# Minibinder design against a DUF4902 domain-containing protein

The target is a DUF4902 domain-containing protein from Betaproteobacteria.

Target sequence: MLHLELKENIEATFGAAHDVSVTLCRDAIEVSLPNGVALLVRIAERDEYAMHWRWGEAEMSIDTAPLHRGLGTYPNHLHTPDGRVLADPITEIGAQPWQNVRTLIERLLTQPLLGYESRFVYGTLEASQPQTSACANA

Starting binder: QSFAREVERYLREGEVTPEEFRWKIRVHGGRRFPGLDRFFEMSPEEAAEFKEAVRSRGDAAYEALVRAAEALRRGDEEEARRALREAVEILRRQ

All structures and binding changes are computed rather than measured, reflecting how a prediction rates each variant's interface.

## Trial 1: Trp23 and His28

The binder receives arginine in place of Trp23 and phenylalanine in place of His28. Judged against the reference (the best design so far, initially the starting binder), its predicted hold is far looser. Trp23, on the binder's second helix, lies against target Glu48, Ala50 and Asp63 through Pro66, and hydrogen-bonds to Thr64, whereas binder His28 only grazes target Arg42 and Ala50. The variant cannot be placed reliably, probably because arginine cannot replace the broad indole ring.

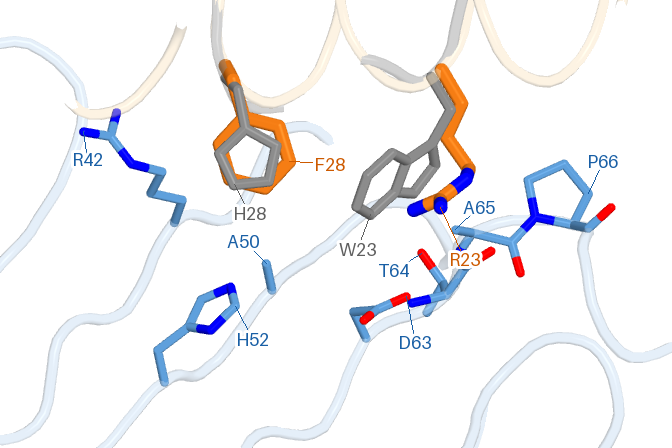
Arg23 and Phe28 overlaid on the reference pose near target Arg42 and Thr64, with old side chains gray, new ones orange and target residues blue. Each close-up shows one of several predicted models, with close polar atoms joined by dashes; the text goes by what most predictions agree on, which may be fewer bonds.

## Trial 2: Lys24 and Val27

Consider leucine in place of Lys24 and glutamate in place of Val27. Relative to the reference, predicted affinity is greatly lowered. On the binder's second helix, Lys24 has no lasting target contact, but Val27 rests against target Glu48 and Tyr49. No dependable binding mode emerges, and placing a negative charge beside Glu48 is the likelier cause.

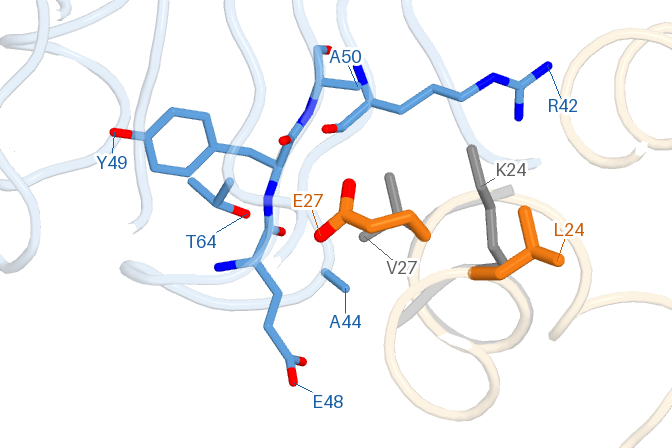
Glu27 and Leu24 overlaid on the reference pose, with target Glu48, Tyr49 and Thr64.

## Trial 3: Glu20 and Glu70

The binder is altered by valine in place of Glu20 and glutamine in place of Glu70. Its modelled grip is thereby greatly tightened. On the second helix, both old and new side chains at position 20 sit against target loop residues Pro66 and Leu67, a nonpolar patch that plausibly suits valine better than a carboxylate. Position 70, on the fourth helix, has no steady target partner either way, though its contribution is not isolated. Both mutations enter the reference.

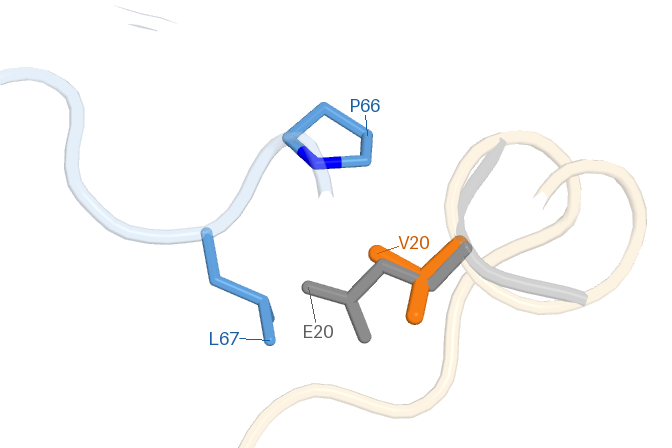
Valine in place of Glu20 beside target Pro66 and Leu67.

## Trial 4: Glu13, Ile25 and Gly58

The binder is changed by arginine in place of Glu13, leucine in place of Ile25 and asparagine in place of Gly58. What follows for predicted binding is severe impairment. Glu13, on the first helix, leans on target Leu67; arginine instead hydrogen-bonds to target His79, and binder Glu19 stops packing against target Pro66. The other mutated positions stay clear of the target, so the charge reversal is the main suspect.

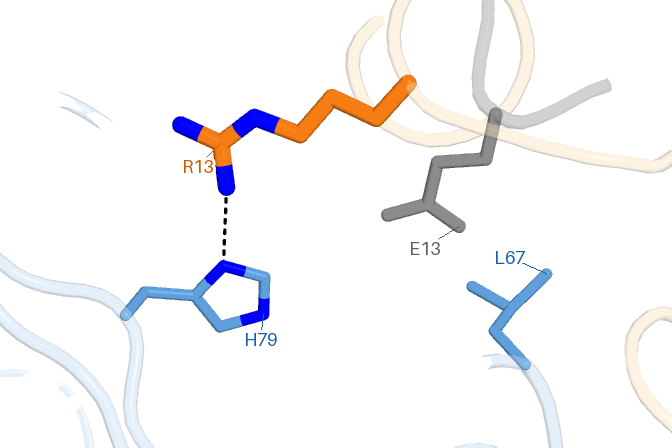
Arginine in place of Glu13, with target Leu67 and His79.

## Trial 5: Trp23 and Val27

With tyrosine in place of both Trp23 and Val27, the variant's computed hold is far looser than the reference's. It finds no convincing position on the target. Although aromatic, tyrosine may not span the surface from target Glu48 to Pro66 as tryptophan does, and it may be too large for valine's seat on target Glu48, Tyr49 and Ala50.

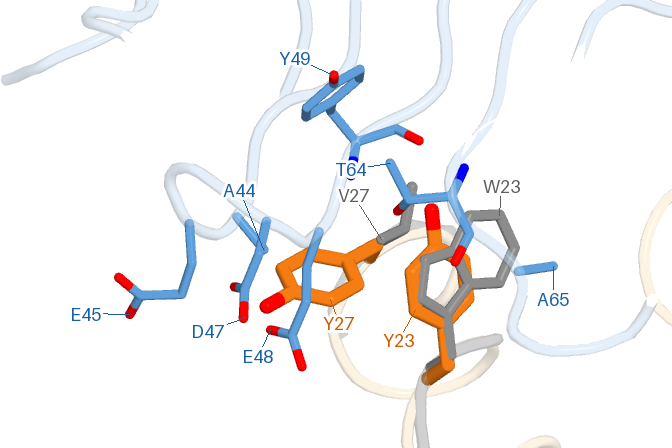
Tyr23 and Tyr27 overlaid on the reference pose near target Glu48, Tyr49 and Thr64.

## Trial 6: Val20 and Trp23

Consider tryptophan in place of Val20 and threonine in place of Trp23. Expected affinity falls far below that of the reference, and the variant's placement is uncertain. Threonine is presumably too short to reproduce the indole's wide contact, and a ring one turn earlier, where valine meets target Pro66 and Leu67, does not compensate.

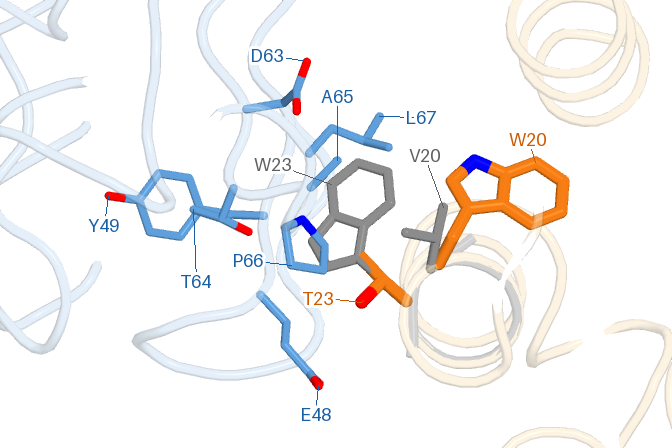
Trp20 and Thr23 overlaid on the reference pose near target Thr64, Pro66 and Leu67.

## Trial 7: Val27 and Tyr62

The binder takes methionine in place of Val27 and arginine in place of Tyr62. Its predicted grip is greatly loosened. Methionine keeps valine's contacts with target Glu48, Tyr49 and Ala50 and adds Arg42, while position 62, on the fourth helix, stays off the interface. The contacts do not explain the loss; methionine's flexibility or a disturbed binder fold might.

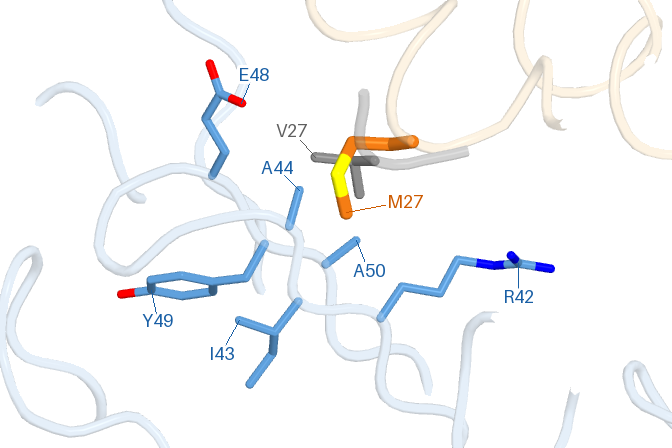
Methionine in place of Val27 among target Arg42, Glu48, Tyr49 and Ala50.

## Trial 8: Ser2, Arg9 and His28

The mutations are glutamine in place of Ser2 and threonine in place of both Arg9 and His28. What follows is a large impairment of modelled binding. On the first helix, Gln2 gains packing and a hydrogen bond with target Arg42, but Thr9 loses both with target His79. Binder Thr28 only brushes Arg42, where histidine rests against it, and binder Glu13 leaves target Leu67. The threonines seem to lack the necessary reach.

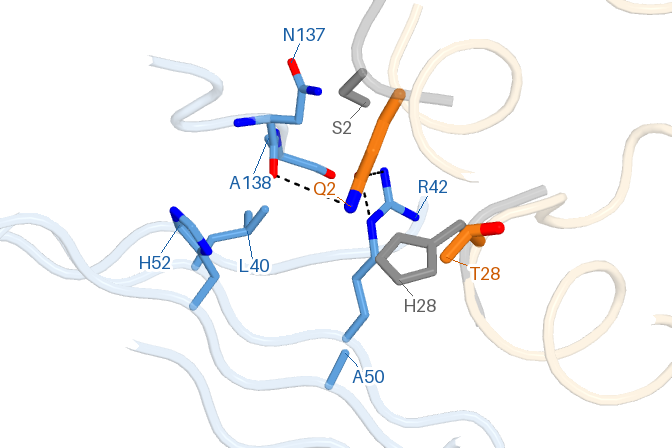
Gln2 and Thr28 with target Arg42, His52 and Asn137.

## Trial 9: Glu19 and Val27

With lysine in place of Glu19 and leucine in place of Val27, the predicted hold is looser than the reference's. Lysine still touches target Pro66 but forfeits the salt bridge to target Arg69. Leucine trades target Ala50 for Arg42, and binder Arg26 stops packing against target Glu48. Either the lost charge pair or the added bulk could be responsible.

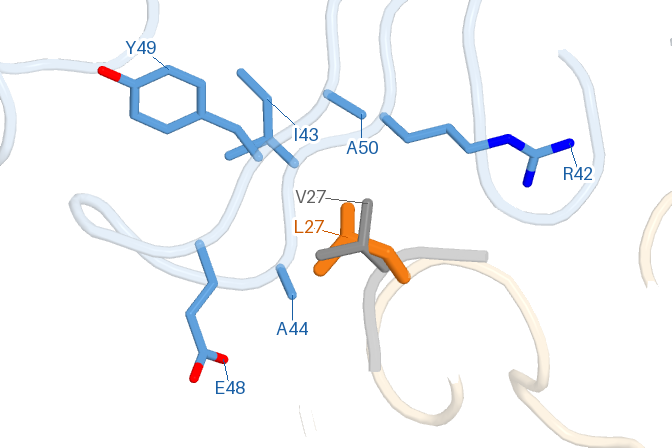
Leucine in place of Val27 near target Arg42, Glu48 and Tyr49.

## Trial 10: Glu19 and Val20

Consider proline in place of Glu19 and methionine in place of Val20. Relative to the reference, computed affinity is sharply lowered. The binder shifts, the bridge to target Arg69 disappears, and the new residues only skim the target's Pro66–Leu67 patch. Binder Glu13 and Val27 also lose target Leu67 and Ala50, respectively. The start of the second helix appears to help seat the whole binder.

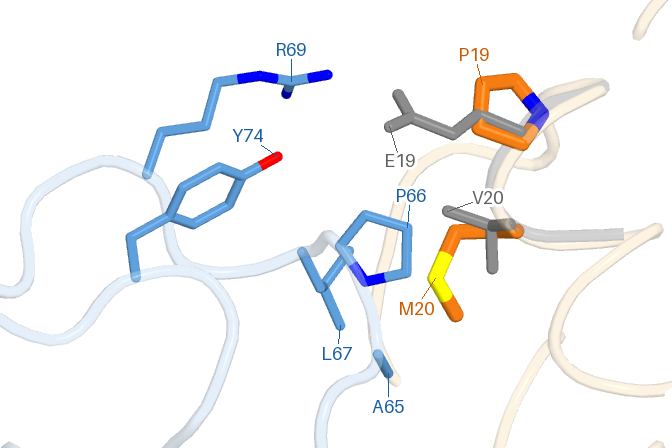
Pro19 and Met20 beside target Pro66, Leu67 and Arg69.

## Trial 11: Arg5, Ile25 and His28

The binder is altered by glutamate in place of Arg5, leucine in place of Ile25 and tyrosine in place of His28. Its predicted grip stays about as it was. Tyrosine retains target Arg42 and adds Ala50, while binder Gln1 and Val27 pick up target His52 and Arg42, respectively. Positions 5 and 25 make no steady contact. The extra contacts bring no net gain, and the reference stands.

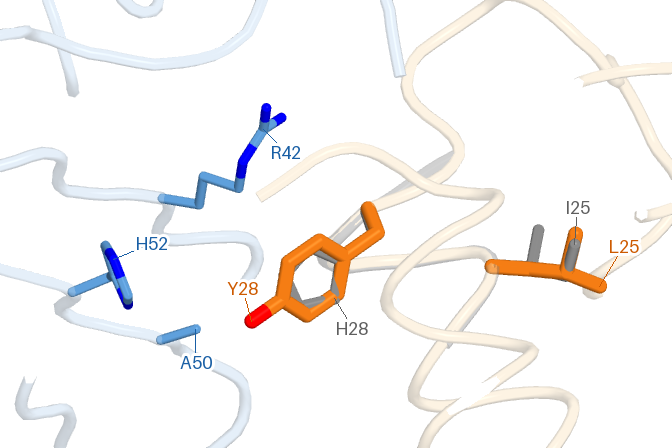
Tyr28 and Leu25 with target Arg42, Ala50 and His52.

## Trial 12: Val27 and His28

The binder is changed by lysine in place of Val27 and tyrosine in place of His28. Severe impairment of predicted binding follows, with no trustworthy docked arrangement. Since Tyr28 is tolerated in trial 11, lysine is the probable cause. Even with target Glu48 nearby, a long, charged side chain seems a poor substitute for compact valine.

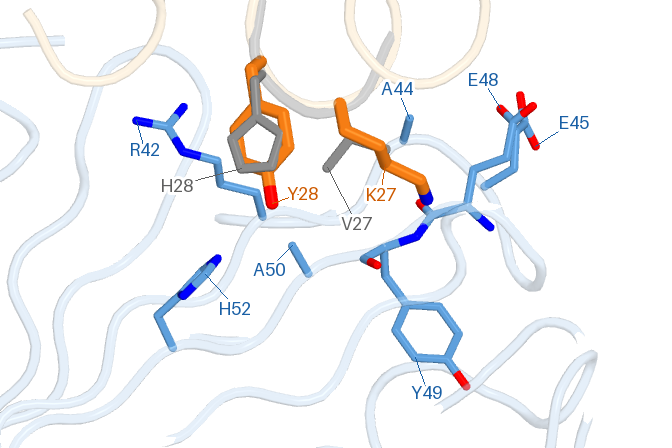
Lys27 and Tyr28 overlaid on the reference pose near target Arg42, Glu48 and Tyr49.

## Trial 13: Val20, His28 and Arg32

This variant has methionine in place of Val20, asparagine in place of His28 and valine in place of Arg32. Judged against the reference, its modelled hold is far looser. Met20 keeps target Leu67 but loses Pro66, Asn28 hardly reaches target Arg42, and loop position 32 remains unengaged. The binder shifts, and new contacts, including a salt bridge from its Arg38 to target Glu45, do not compensate. Both Met20 variants move, suggesting that this site prefers a shorter side chain.

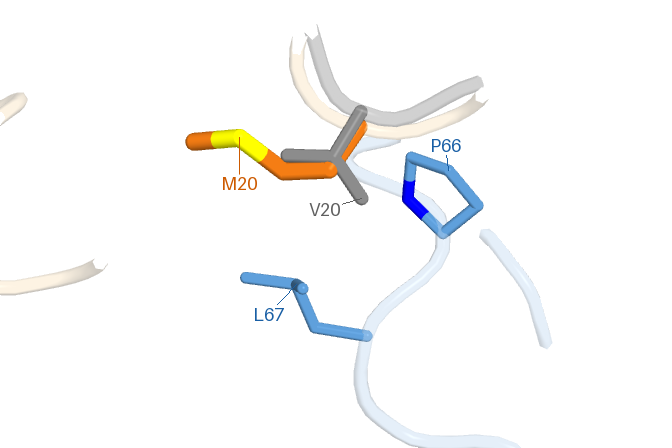
Methionine in place of Val20 beside target Pro66 and Leu67.

## Trial 14: Glu15, Arg22 and Arg26

Consider histidine in place of Glu15, lysine in place of Arg22 and methionine in place of Arg26. Predicted affinity is greatly lowered, and the complex cannot be modelled with confidence. In the reference, both second-helix arginines form salt bridges with target Glu48, and Arg26 also pairs with target Glu45; loop residue Glu15 merely grazes target Leu67. Weakening that charge network is the likely cause, as methionine is neutral and lysine offers fewer hydrogen bonds.

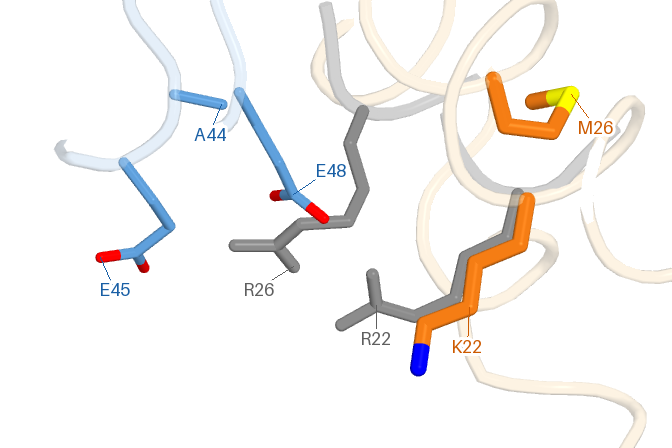
Met26 and Lys22 overlaid on the reference pose near target Glu45 and Glu48.

## Trial 15: Arg12, Val16 and Tyr62

The binder takes serine in place of Arg12, isoleucine in place of Val16 and leucine in place of Tyr62. Its computed grip is thereby tightened. These positions, in the first helix, the following loop and the fourth helix, have no steady target contact before or after, and binder Glu13 even loses its packing against target Leu67. The contacts leave the gain unexplained. All three mutations join the reference.

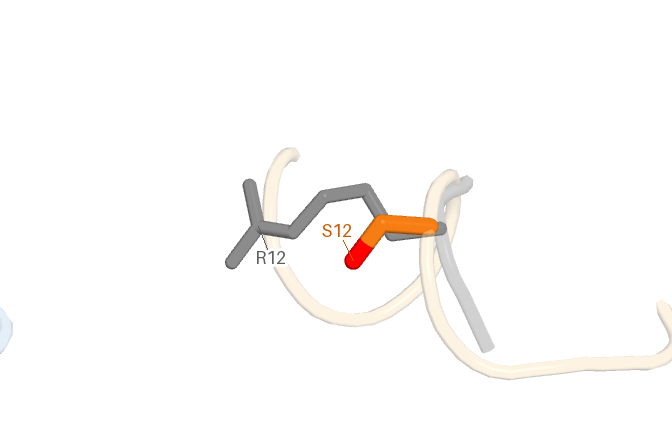
Serine in place of Arg12, with no target residue near enough to draw.

## Trial 16: Glu19 and Arg22

The binder is changed by arginine in place of Glu19 and glutamate in place of Arg22. What follows for predicted binding is impairment. Arg19 keeps target Pro66 and hydrogen-bonds to target Tyr74, but now faces target Arg69 with a like charge. Glu22 loses the bridge to target Glu48, and binder Arg26 loses its bridge to target Glu45. Net charge is unchanged, so charge placement appears to matter.

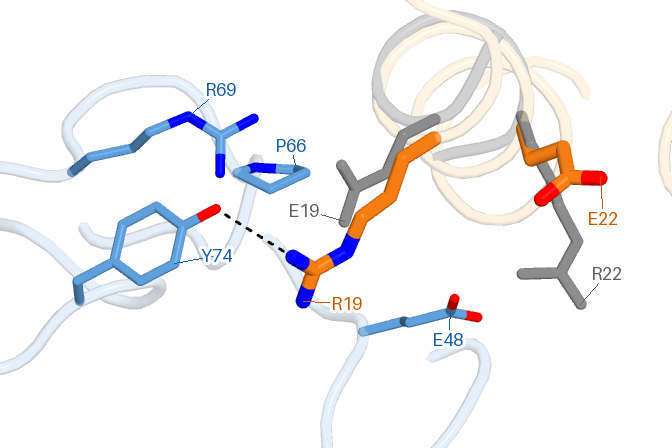
Arg19 and Glu22 with target Glu48, Pro66, Arg69 and Tyr74.

## Trial 17: Val27 and Ala60

With glutamate in place of Val27 and arginine in place of Ala60, the expected hold is far looser than the reference's. No reliable complex emerges. Ala60, on the fourth helix, has no regular target partner, so suspicion falls, as in trial 2, on a carboxylate forced against target Glu48 and Tyr49.

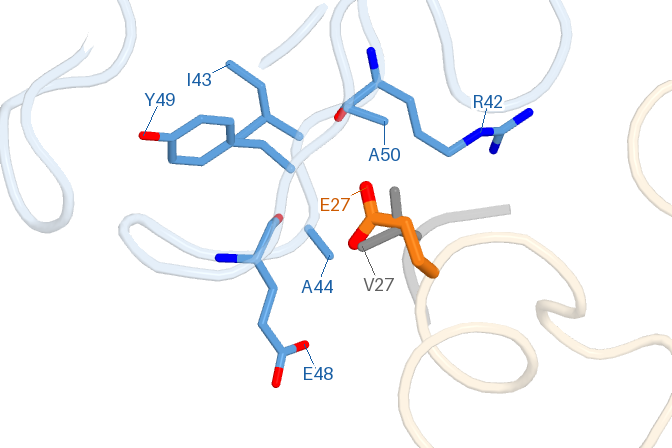
Glutamate in place of Val27 near target Glu48, Tyr49 and Ala50.

## Trial 18: Arg5 and Lys24

Consider methionine in place of Arg5 and leucine in place of Lys24. Relative to the reference, predicted affinity is raised. Neither new side chain steadily touches the target; the salt bridge that Arg5 makes to target Glu59 in this reference is lost, as is binder Glu19's packing against target Pro66. However, binder Tyr10 now lies against target Asp63 and Ala65 and hydrogen-bonds to Asp63, so the benefit may come indirectly from how the first helix settles. Both mutations are carried forward.

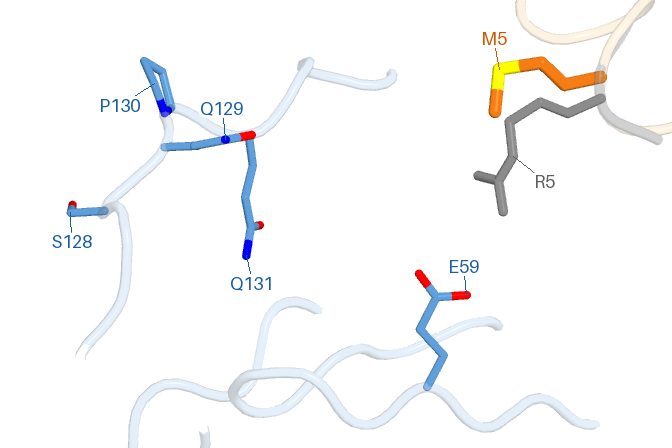
Methionine in place of Arg5, with target Glu59 and Ser128 through Gln131.

## Trial 19: Gly14 and Arg31

The binder's loops are altered by methionine in place of Gly14 and lysine in place of Arg31. Its modelled grip is thereby loosened. Met14 makes fuller contact with target Leu67, but Lys31 keeps only the backbone hydrogen bond to target Asp27, losing the salt bridge. Binder Tyr10 also stops packing against target Asp63. These losses, or that of glycine's backbone freedom, may outweigh the new contact.

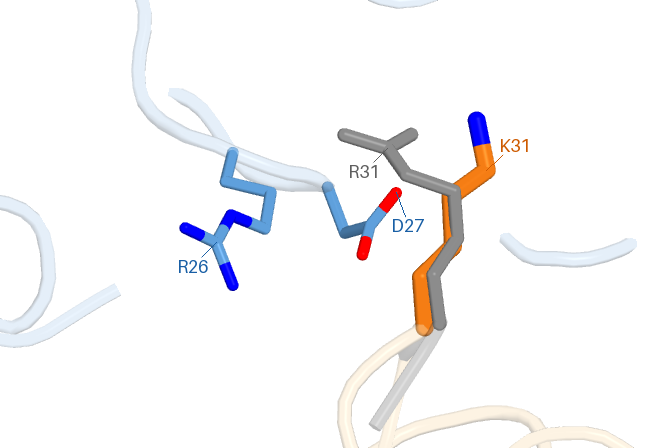
Lysine in place of Arg31 beside target Arg26 and Asp27.

## What the predictions favor

The best design is that of trial 18, predicted to bind far better than the start. It carries Met5, Ser12, Ile16, Val20, Leu24, Leu62 and Gln70.

Final binder: QSFAMEVERYLSEGEITPEVFRWLIRVHGGRRFPGLDRFFEMSPEEAAEFKEAVRSRGDAALEALVRAAQALRRGDEEEARRALREAVEILRRQ

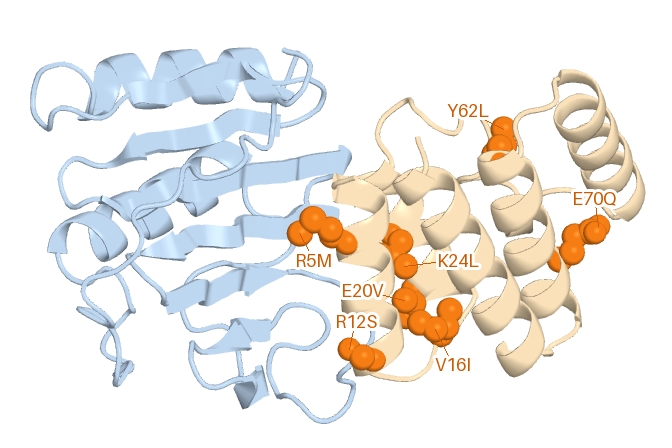
The final complex, with the target pale blue, the binder pale orange and side chains that differ from the start as orange spheres.

The predictions favor a helix presenting tryptophan at 23, spread across target Glu48, Ala50 and Asp63 through Pro66, between two compact nonpolar residues: valine at 20 for target Pro66 and Leu67, and valine at 27 for target Glu48 and Tyr49. Around this center they favor arginines at 22 and 26 for the target's Glu45–Glu48 patch, and at 31 for target Asp27. In the final model, the binder's first helix adds hydrogen bonds from Arg9 to target Ser61, Tyr10 to target Asp63, and Glu13 to target His68 and His79.

Variants fare worse when they replace Trp23, put charge or bulk at 27, enlarge Val20, or reverse the charges at 13, 19 or 22, although each of these changes comes with other mutations. Added contacts alone do not ensure better predicted binding, while mutations outside the interface can improve it.